Mutating a minibinder against a Suppressor of fused-like protein

The target was a Suppressor of fused-like domain-containing protein from Mycobacteriales.

Target sequence: MASTSLSPDLRAWAQAAGYTTLDDDADAIELRPLNGANTRYHLRPHGNQGVVLARTEPDTDPDEHIVLLIASPKVVEHHLYSLFGDDIREDLALPYLQLPWAHSDLAPGYTLGAGAEESQVLVHHSRGAIATAPDPAFALLTLVPLSHLLGFSAADLRRAFMAEDGAPLLSNGYYAPR

Starting binder sequence: MRRRRYQKLLFDAERAVAALRFLLERRDDPDAIIYAMRDVLDEYRHSPIFHRVLHETARRYNGEVADRIDEYFAR

Folding the sequences together gives this model.
Amino acid sequence: MASTSLSPDLRAWAQAAGYTTLDDDADAIELRPLNGANTRYHLRPHGNQGVVLARTEPDTDPDEHIVLLIASPKVVEHHLYSLFGDDIREDLALPYLQLPWAHSDLAPGYTLGAGAEESQVLVHHSRGAIATAPDPAFALLTLVPLSHLLGFSAADLRRAFMAEDGAPLLSNGYYAPR
Amino acid sequence: MRRRRYQKLLFDAERAVAALRFLLERRDDPDAIIYAMRDVLDEYRHSPIFHRVLHETARRYNGEVADRIDEYFAR
Repeated sequence: MASTSLSPDLRAWAQAAGYTTLDDDADAIELRPLNGANTRYHLRPHGNQGVVLARTEPDTDPDEHIVLLIASPKVVEHHLYSLFGDDIREDLALPYLQLPWAHSDLAPGYTLGAGAEESQVLVHHSRGAIATAPDPAFALLTLVPLSHLLGFSAADLRRAFMAEDGAPLLSNGYYAPR
Repeated sequence: MRRRRYQKLLFDAERAVAALRFLLERRDDPDAIIYAMRDVLDEYRHSPIFHRVLHETARRYNGEVADRIDEYFAR
């Protein structure tokens, strides 16, 4: 419920992207590449209901990089469908899927707010804070696409990342209405 | 050691942002900062991701450097 957990469908998607999931005793999850690549992802509890998504590159960088601080597990999974979708597309020799990420591309009902230490917060008009990007330089790249991903089902996202043109997420290179 | 193309792009972008921050904290001269960053700027001059993240980094410290970055990516 409030623990760090991934659905069976997302675990299968990660495995299709070449990542195994490793659960540990602290309710943390490591997503480790099977092919010897250096990038690992980590999910762990943050506060009462939140989740941290972090990245490490153990062979080249001693520091953990926090990607997102996330309000709920569902939000985590929507982001991860996109994150691993890029890897799946690379394995299938599909073109990189360009997700518009200008501030003006935010989905209706979302705004960006300021958080602690120059972080940026994706805010939904009725649901409040959704996710925080700790590094303002990269905030638009993650939070703007996320605002659209949250409007689609997991099945639609899987279909989008398997489609050359990104349908139903994209239409003619831009976010489709649901 | 292998990196996927997008992971490599993000890793390189994070290092570039860190390098730019280091310069911005210690230098006032936009020409000197751009010159110091030239290898990164040349390698990634066609990357909208690098353009955006370097611009956003610079804009928070020195708007003139951010403008010079935009000029570099427009060439």

All structures and binding changes described here were predicted by computer, and none was measured experimentally.

1. The first variant was R4→I + R60→A. Binder R4, in the N-terminal loop, formed salt bridges with target D87 and D91, while R60 in helix 3 touched target P136. The pair was predicted to destabilize the complex severely, and no reliable pose emerged. Isoleucine cannot pair with acidic side chains, a plausible cause, although R60→A may have contributed.

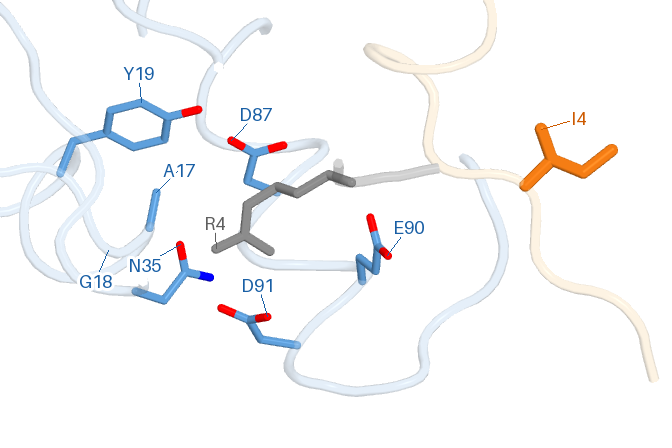
R4→I laid onto the earlier pose near target D87, E90 and D91, with the old side chain gray, the new one orange and target residues blue. Only one of the repeated predictions is pictured each time, with dashes for its possible hydrogen bonds; a bond that most other predictions lack is treated as absent in the text.

2. Next came M1→L + Y6→E + E14→H + P48→G. M1 touched target N38 and D59, and P48 lay against target W101. In helix 1, Y6 met target Y96, and E14 paired with target R55 beside F138. This variant ranked far lower and could not be placed confidently. Losing aromatic and proline packing together with a salt bridge may have been too much.

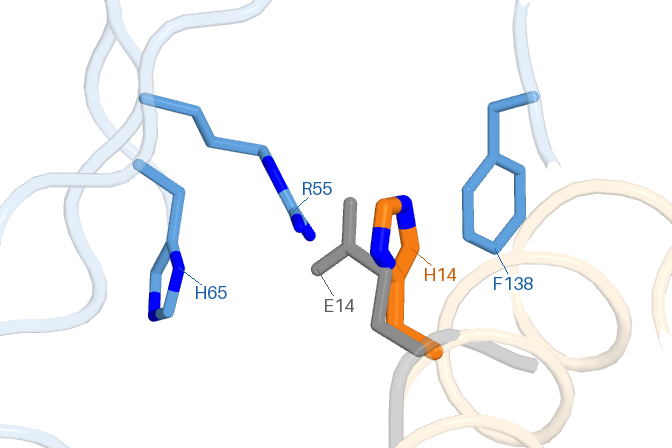
E14→H with target R55, H65 and F138.

3. I49→V shortened a helix 3 residue that rested on target L141. It was predicted to strengthen binding greatly, and the variant became the working design. Valine touched target W101 as well as L141. The smaller side chain may have let the helix settle better in this sequence, though so modest a contact change hardly explains the size of the gain.

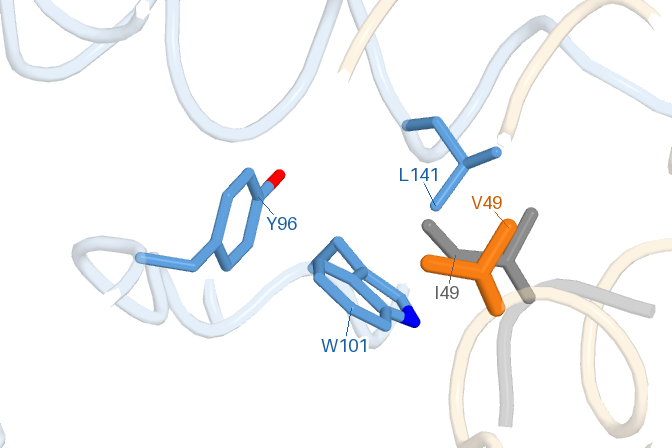
I49→V with target Y96, W101 and L141.

4. R5→E + R52→K altered two arginines. R5, in helix 1, formed a salt bridge with target D86, lay against E90 and Y96, and hydrogen-bonded to the backbone of L94. R52, in helix 3, leaned on target W101 and L140. The combination was predicted to be very harmful, leaving no trustworthy pose. A glutamate near target D86 and E90 would probably be repelled, but the lysine's share was unknown.

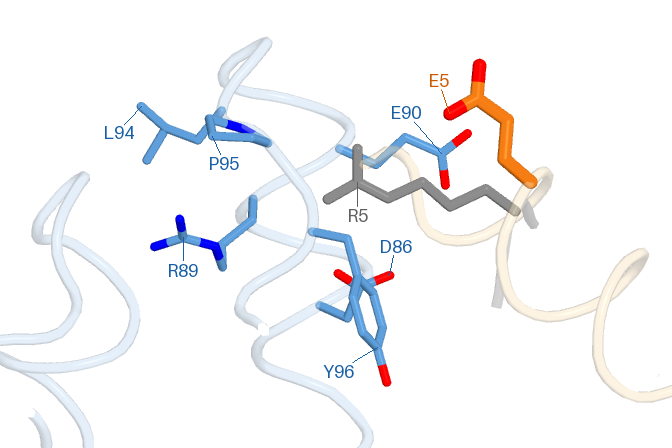
R5→E laid onto the earlier pose near target D86, R89, E90 and Y96.

5. The next variant carried R4→H + E14→L + P48→H + V53→I. R4 paired with target E90 and D91, E14 paired with R55, P48 touched W101, and V53 in helix 3 contacted A137, F138 and L141. Predicted binding weakened sharply. H4 hydrogen-bonded to target D91 but made no salt bridges, and L14 lay against target R55, H65 and F138. H48 had no steady contact, and I53 kept only F138. Lost charge pairing and poorer helix 3 packing were both likely contributors.

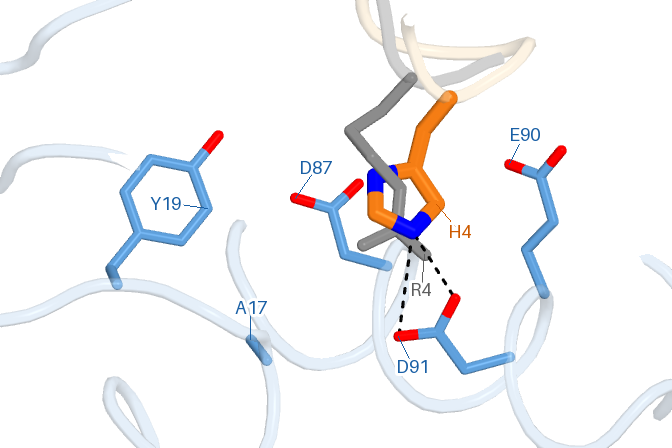
R4→H with target D87, E90 and D91.

6. R4→Y + E14→V replaced the arginine paired with target E90 and D91 and the glutamate paired with target R55. The variant ranked much lower, with no dependable pose. Every variant that replaced R4 had now fared badly, suggesting that this acidic patch preferred a positive charge, although R4 was never changed alone.

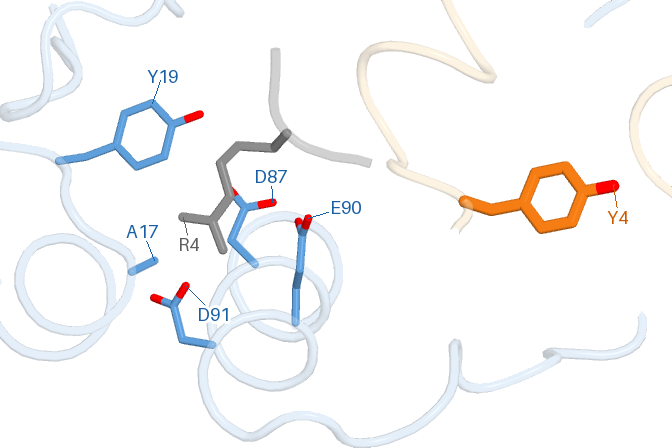
R4→Y laid onto the earlier pose near target D87, E90 and D91.

7. In Y6→R + E64→D, the tyrosine had rested on target Y96, while E64 in helix 4 had no steady target contact. The pair was predicted to diminish binding. R6 touched Y96 and formed a salt bridge with target D86, but binder R5 lost its own bridge to D86 and R4 lost its bridge to target E90. The new arginine may have competed with its neighbors, adding little in exchange for the aromatic ring.

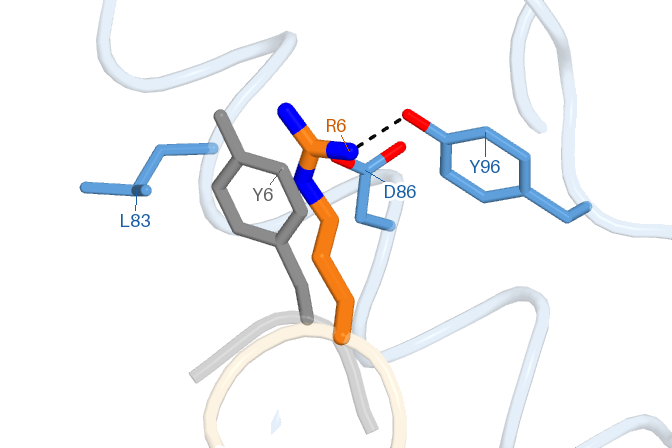
Y6→R with target L83, D86 and Y96.

8. F11→R + R52→H + V53→A + G63→P spanned three helices. F11 in helix 1 grazed target E57, R52 touched W101 and L140, and V53 touched A137, F138 and L141. G63 in helix 4 had no lasting contact. The set was predicted to stabilize the complex and was carried forward. R11 formed a salt bridge with target E57, despite lying near the positive R55. H52 kept its predecessor's partners, A53 kept A137 and F138, and P63 made no steady contact. Binder R60 also reached target E118. The new charge pair may have helped, but no mutation could be credited individually.

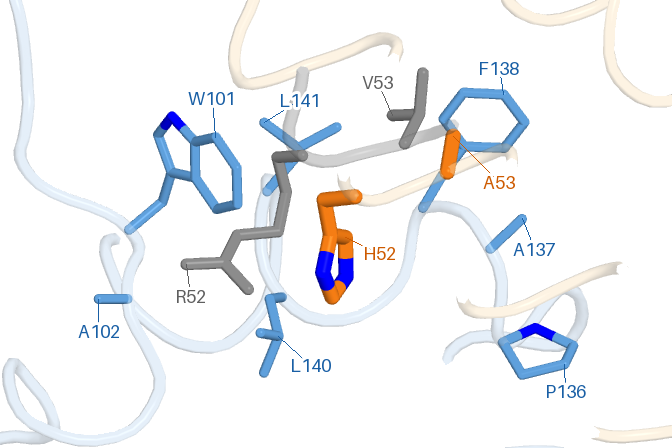
R52→H + V53→A with target W101, A137, F138, L140 and L141.

9. D67→E lengthened a helix 4 side chain that had no steady target contact. The ranking was essentially unchanged, and the working design stayed as it was. Glutamate did not engage the target either, as might be expected of a conservative swap outside the interface.

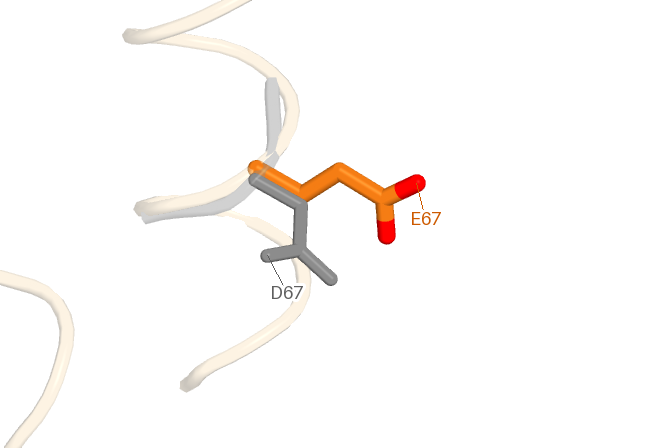
D67→E, with no target residue close enough to be drawn.

10. R45→G removed a loop side chain with no persistent partner on the target. It was predicted to be harmless but offered no gain, so it was not kept. Glycine also made no steady contact, suggesting that this arginine contributed little to the modelled interface.

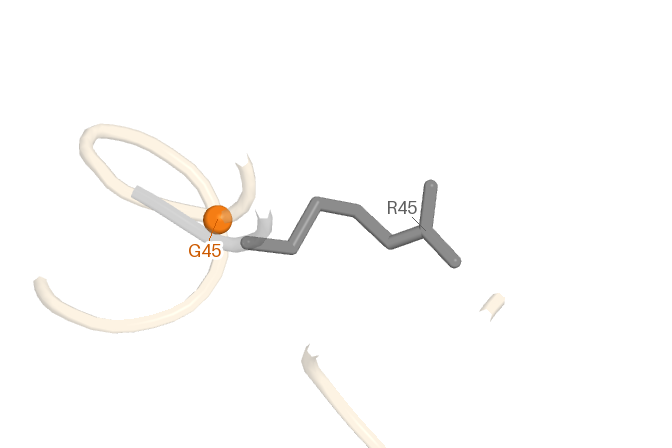
R45→G, with no target residue near enough to be shown.

11. R11→F + V49→I + H52→D + A53→P changed the arginine paired with target E57 and the helix 3 residues touching L141, W101, L140, A137 and F138. A large drop in binding was predicted, and the binder shifted position. F11 only brushed target E57, I49 touched W101 and L141, D52 hydrogen-bonded to W101 but lost L140, and P53 kept only F138. Proline within a helix disrupts backbone hydrogen bonding, which may have compounded the lost salt bridge.

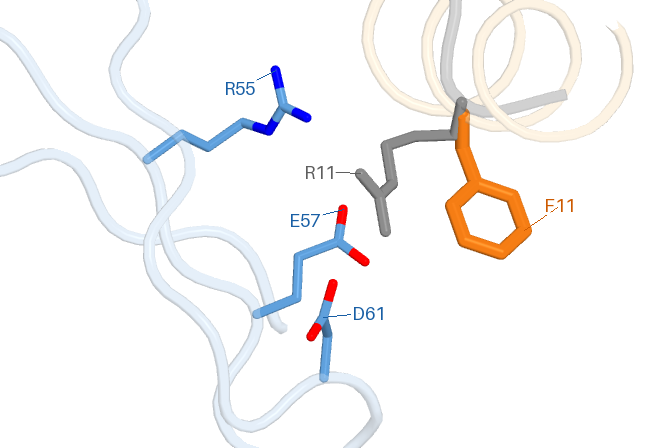
R11→F with target R55, E57 and D61.

12. Another variant combined R5→E + Y6→F + V49→F + A53→V. In the working design, R5 only skimmed target E90, Y6 touched Y96, V49 touched L141, and A53 met A137 and F138. It ranked far lower and adopted a shifted pose. E5 had no steady contact, and binder R4 lost its salt bridge to target D87. F6 added target L141, F49 spread across W101, F138 and L141, and V53 kept alanine's partners. Extra bulk may have displaced the binder, while glutamate again seemed ill suited to the acidic patch.

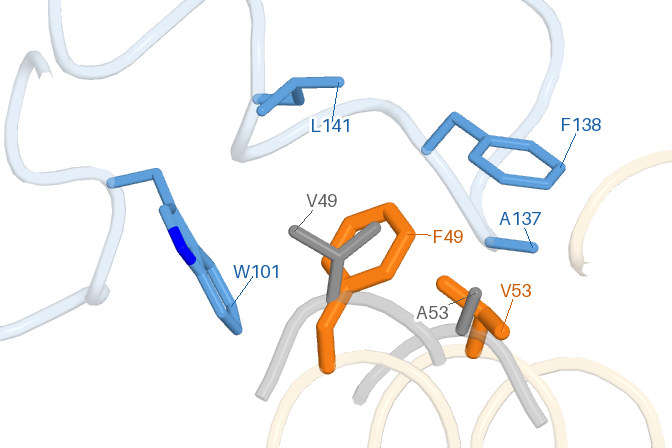
V49→F + A53→V with target W101, A137, F138 and L141.

13. R2→Q + R3→H + Q7→E + A13→R altered the N-terminal loop and helix 1. R2 had no steady contact, R3 paired with target E57, Q7 lightly touched target Y41 and L83, and A13 sat against F138. The complex was predicted to be strongly destabilized, and no credible pose was found. The N-terminus had become less positive opposite an acidic surface, and arginine may have been too large beside F138.

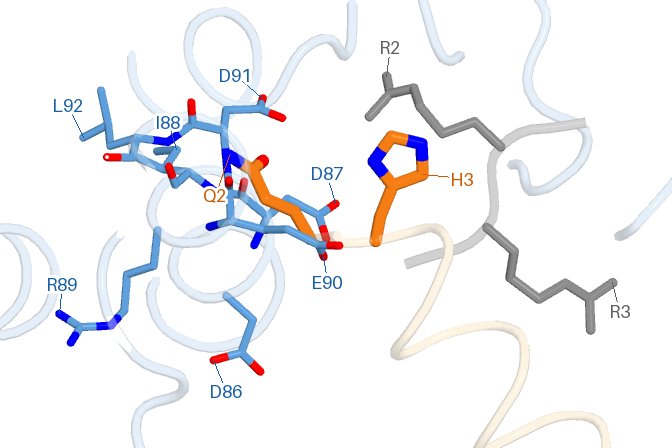
R2→Q + R3→H laid onto the earlier pose near target D86, D87, E90 and D91.

14. V49→I restored the starting residue where valine touched target L141. Predicted binding hardly changed, so valine stayed. Isoleucine contacted both W101 and L141. The large advantage of valine in variant 3 thus seemed to depend on the surrounding sequence. Perhaps the smaller alanine now at binder position 53 left more room, though the contacts did not establish this.

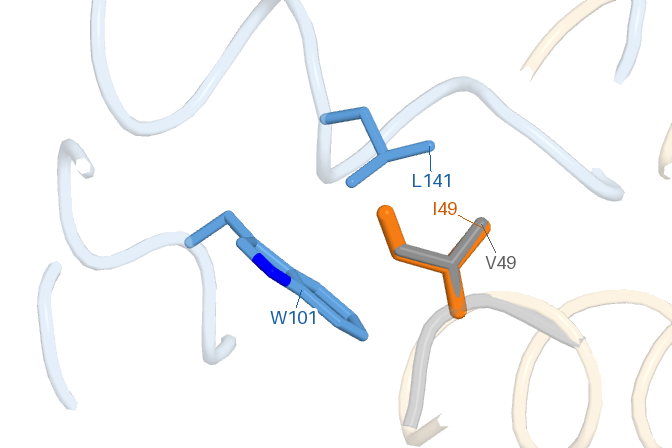
V49→I with target W101 and L141.

15. E14→L + E56→V replaced two glutamates. E14 paired with target R55 and touched F138, while E56 in helix 3 just reached P136 and A137. The pair was predicted to boost binding and became the working design. L14 lay against target R55, H65 and F138, and V56 settled onto P136 and A137. Nonpolar packing probably outweighed the lost salt bridge, though neither mutation was tried alone. E14→L had also appeared in variant 5, where its companions may have caused the decline.

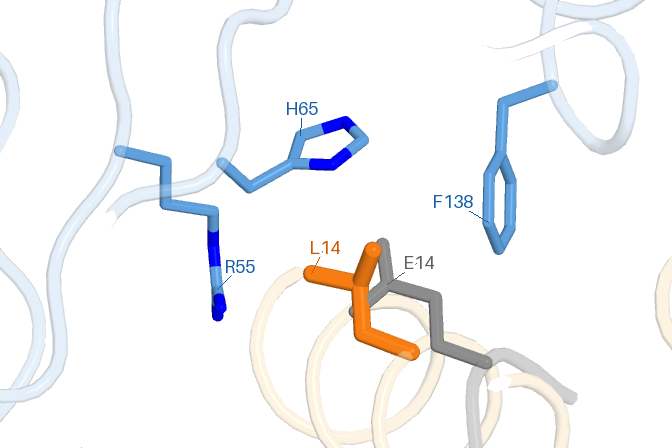
E14→L with target R55, H65 and F138.

16. Q7→N + V17→A shortened two helix 1 side chains. Q7 made hydrogen bonds with target Y41 and R55, the latter involving backbone, and V17 touched A137 and F138. The variant was predicted to be highly harmful, and the binder moved. N7 now met target E90 and Y96, A17 kept only F138, and binder R4 lost its contacts with target D87 and D91. The shorter side chains may have been unable to hold helix 1 in place.

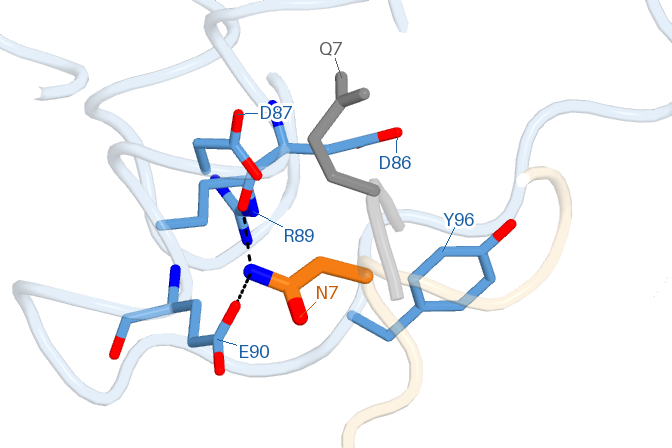
Q7→N, with the old binder laid onto the new pose, near target D86, E90 and Y96.

The best design was variant 15, carrying F11→R + E14→L + I49→V + R52→H + V53→A + E56→V + G63→P. It ranked far higher than the start and had a confidently predicted interface.

Final binder sequence: MRRRRYQKLLRDALRAVAALRFLLERRDDPDAIIYAMRDVLDEYRHSPVFHHALHVTARRYNPEVADRIDEYFAR

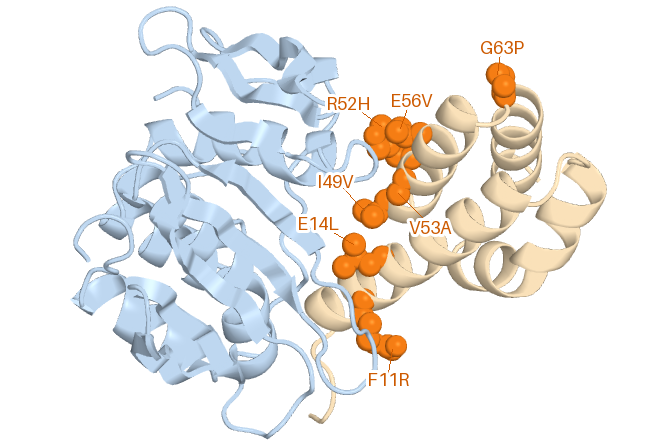
The final complex, with the target pale blue, the binder pale orange and side chains that differ from the start as orange spheres.

The predictions favored a binder that covered the target's hydrophobic patch with compact side chains. Binder A13, L14, V17 and A53 surrounded target F138, and V56 covered P136 and A137. Valine or isoleucine at position 49 met target W101 and L141, with H52 against W101 and L140. Nearby, binder Y6 lay against target L83 and Y96, and Q7 hydrogen-bonded to Y41.

Around this core, the predictions favored arginines facing the target's acidic residues: binder R4 with D91, R5 with D86, R11 and R15 with E57, R21 with D135, and R60 with E118. Binder positions 45 and 67 appeared to matter little. They argued against removing the charge at position 4, placing acids at positions 5 to 7, adding bulk at 13 or 49, putting proline at 53, and shortening 7 and 17 together. These cautions came from combined mutations, so each remained an inference.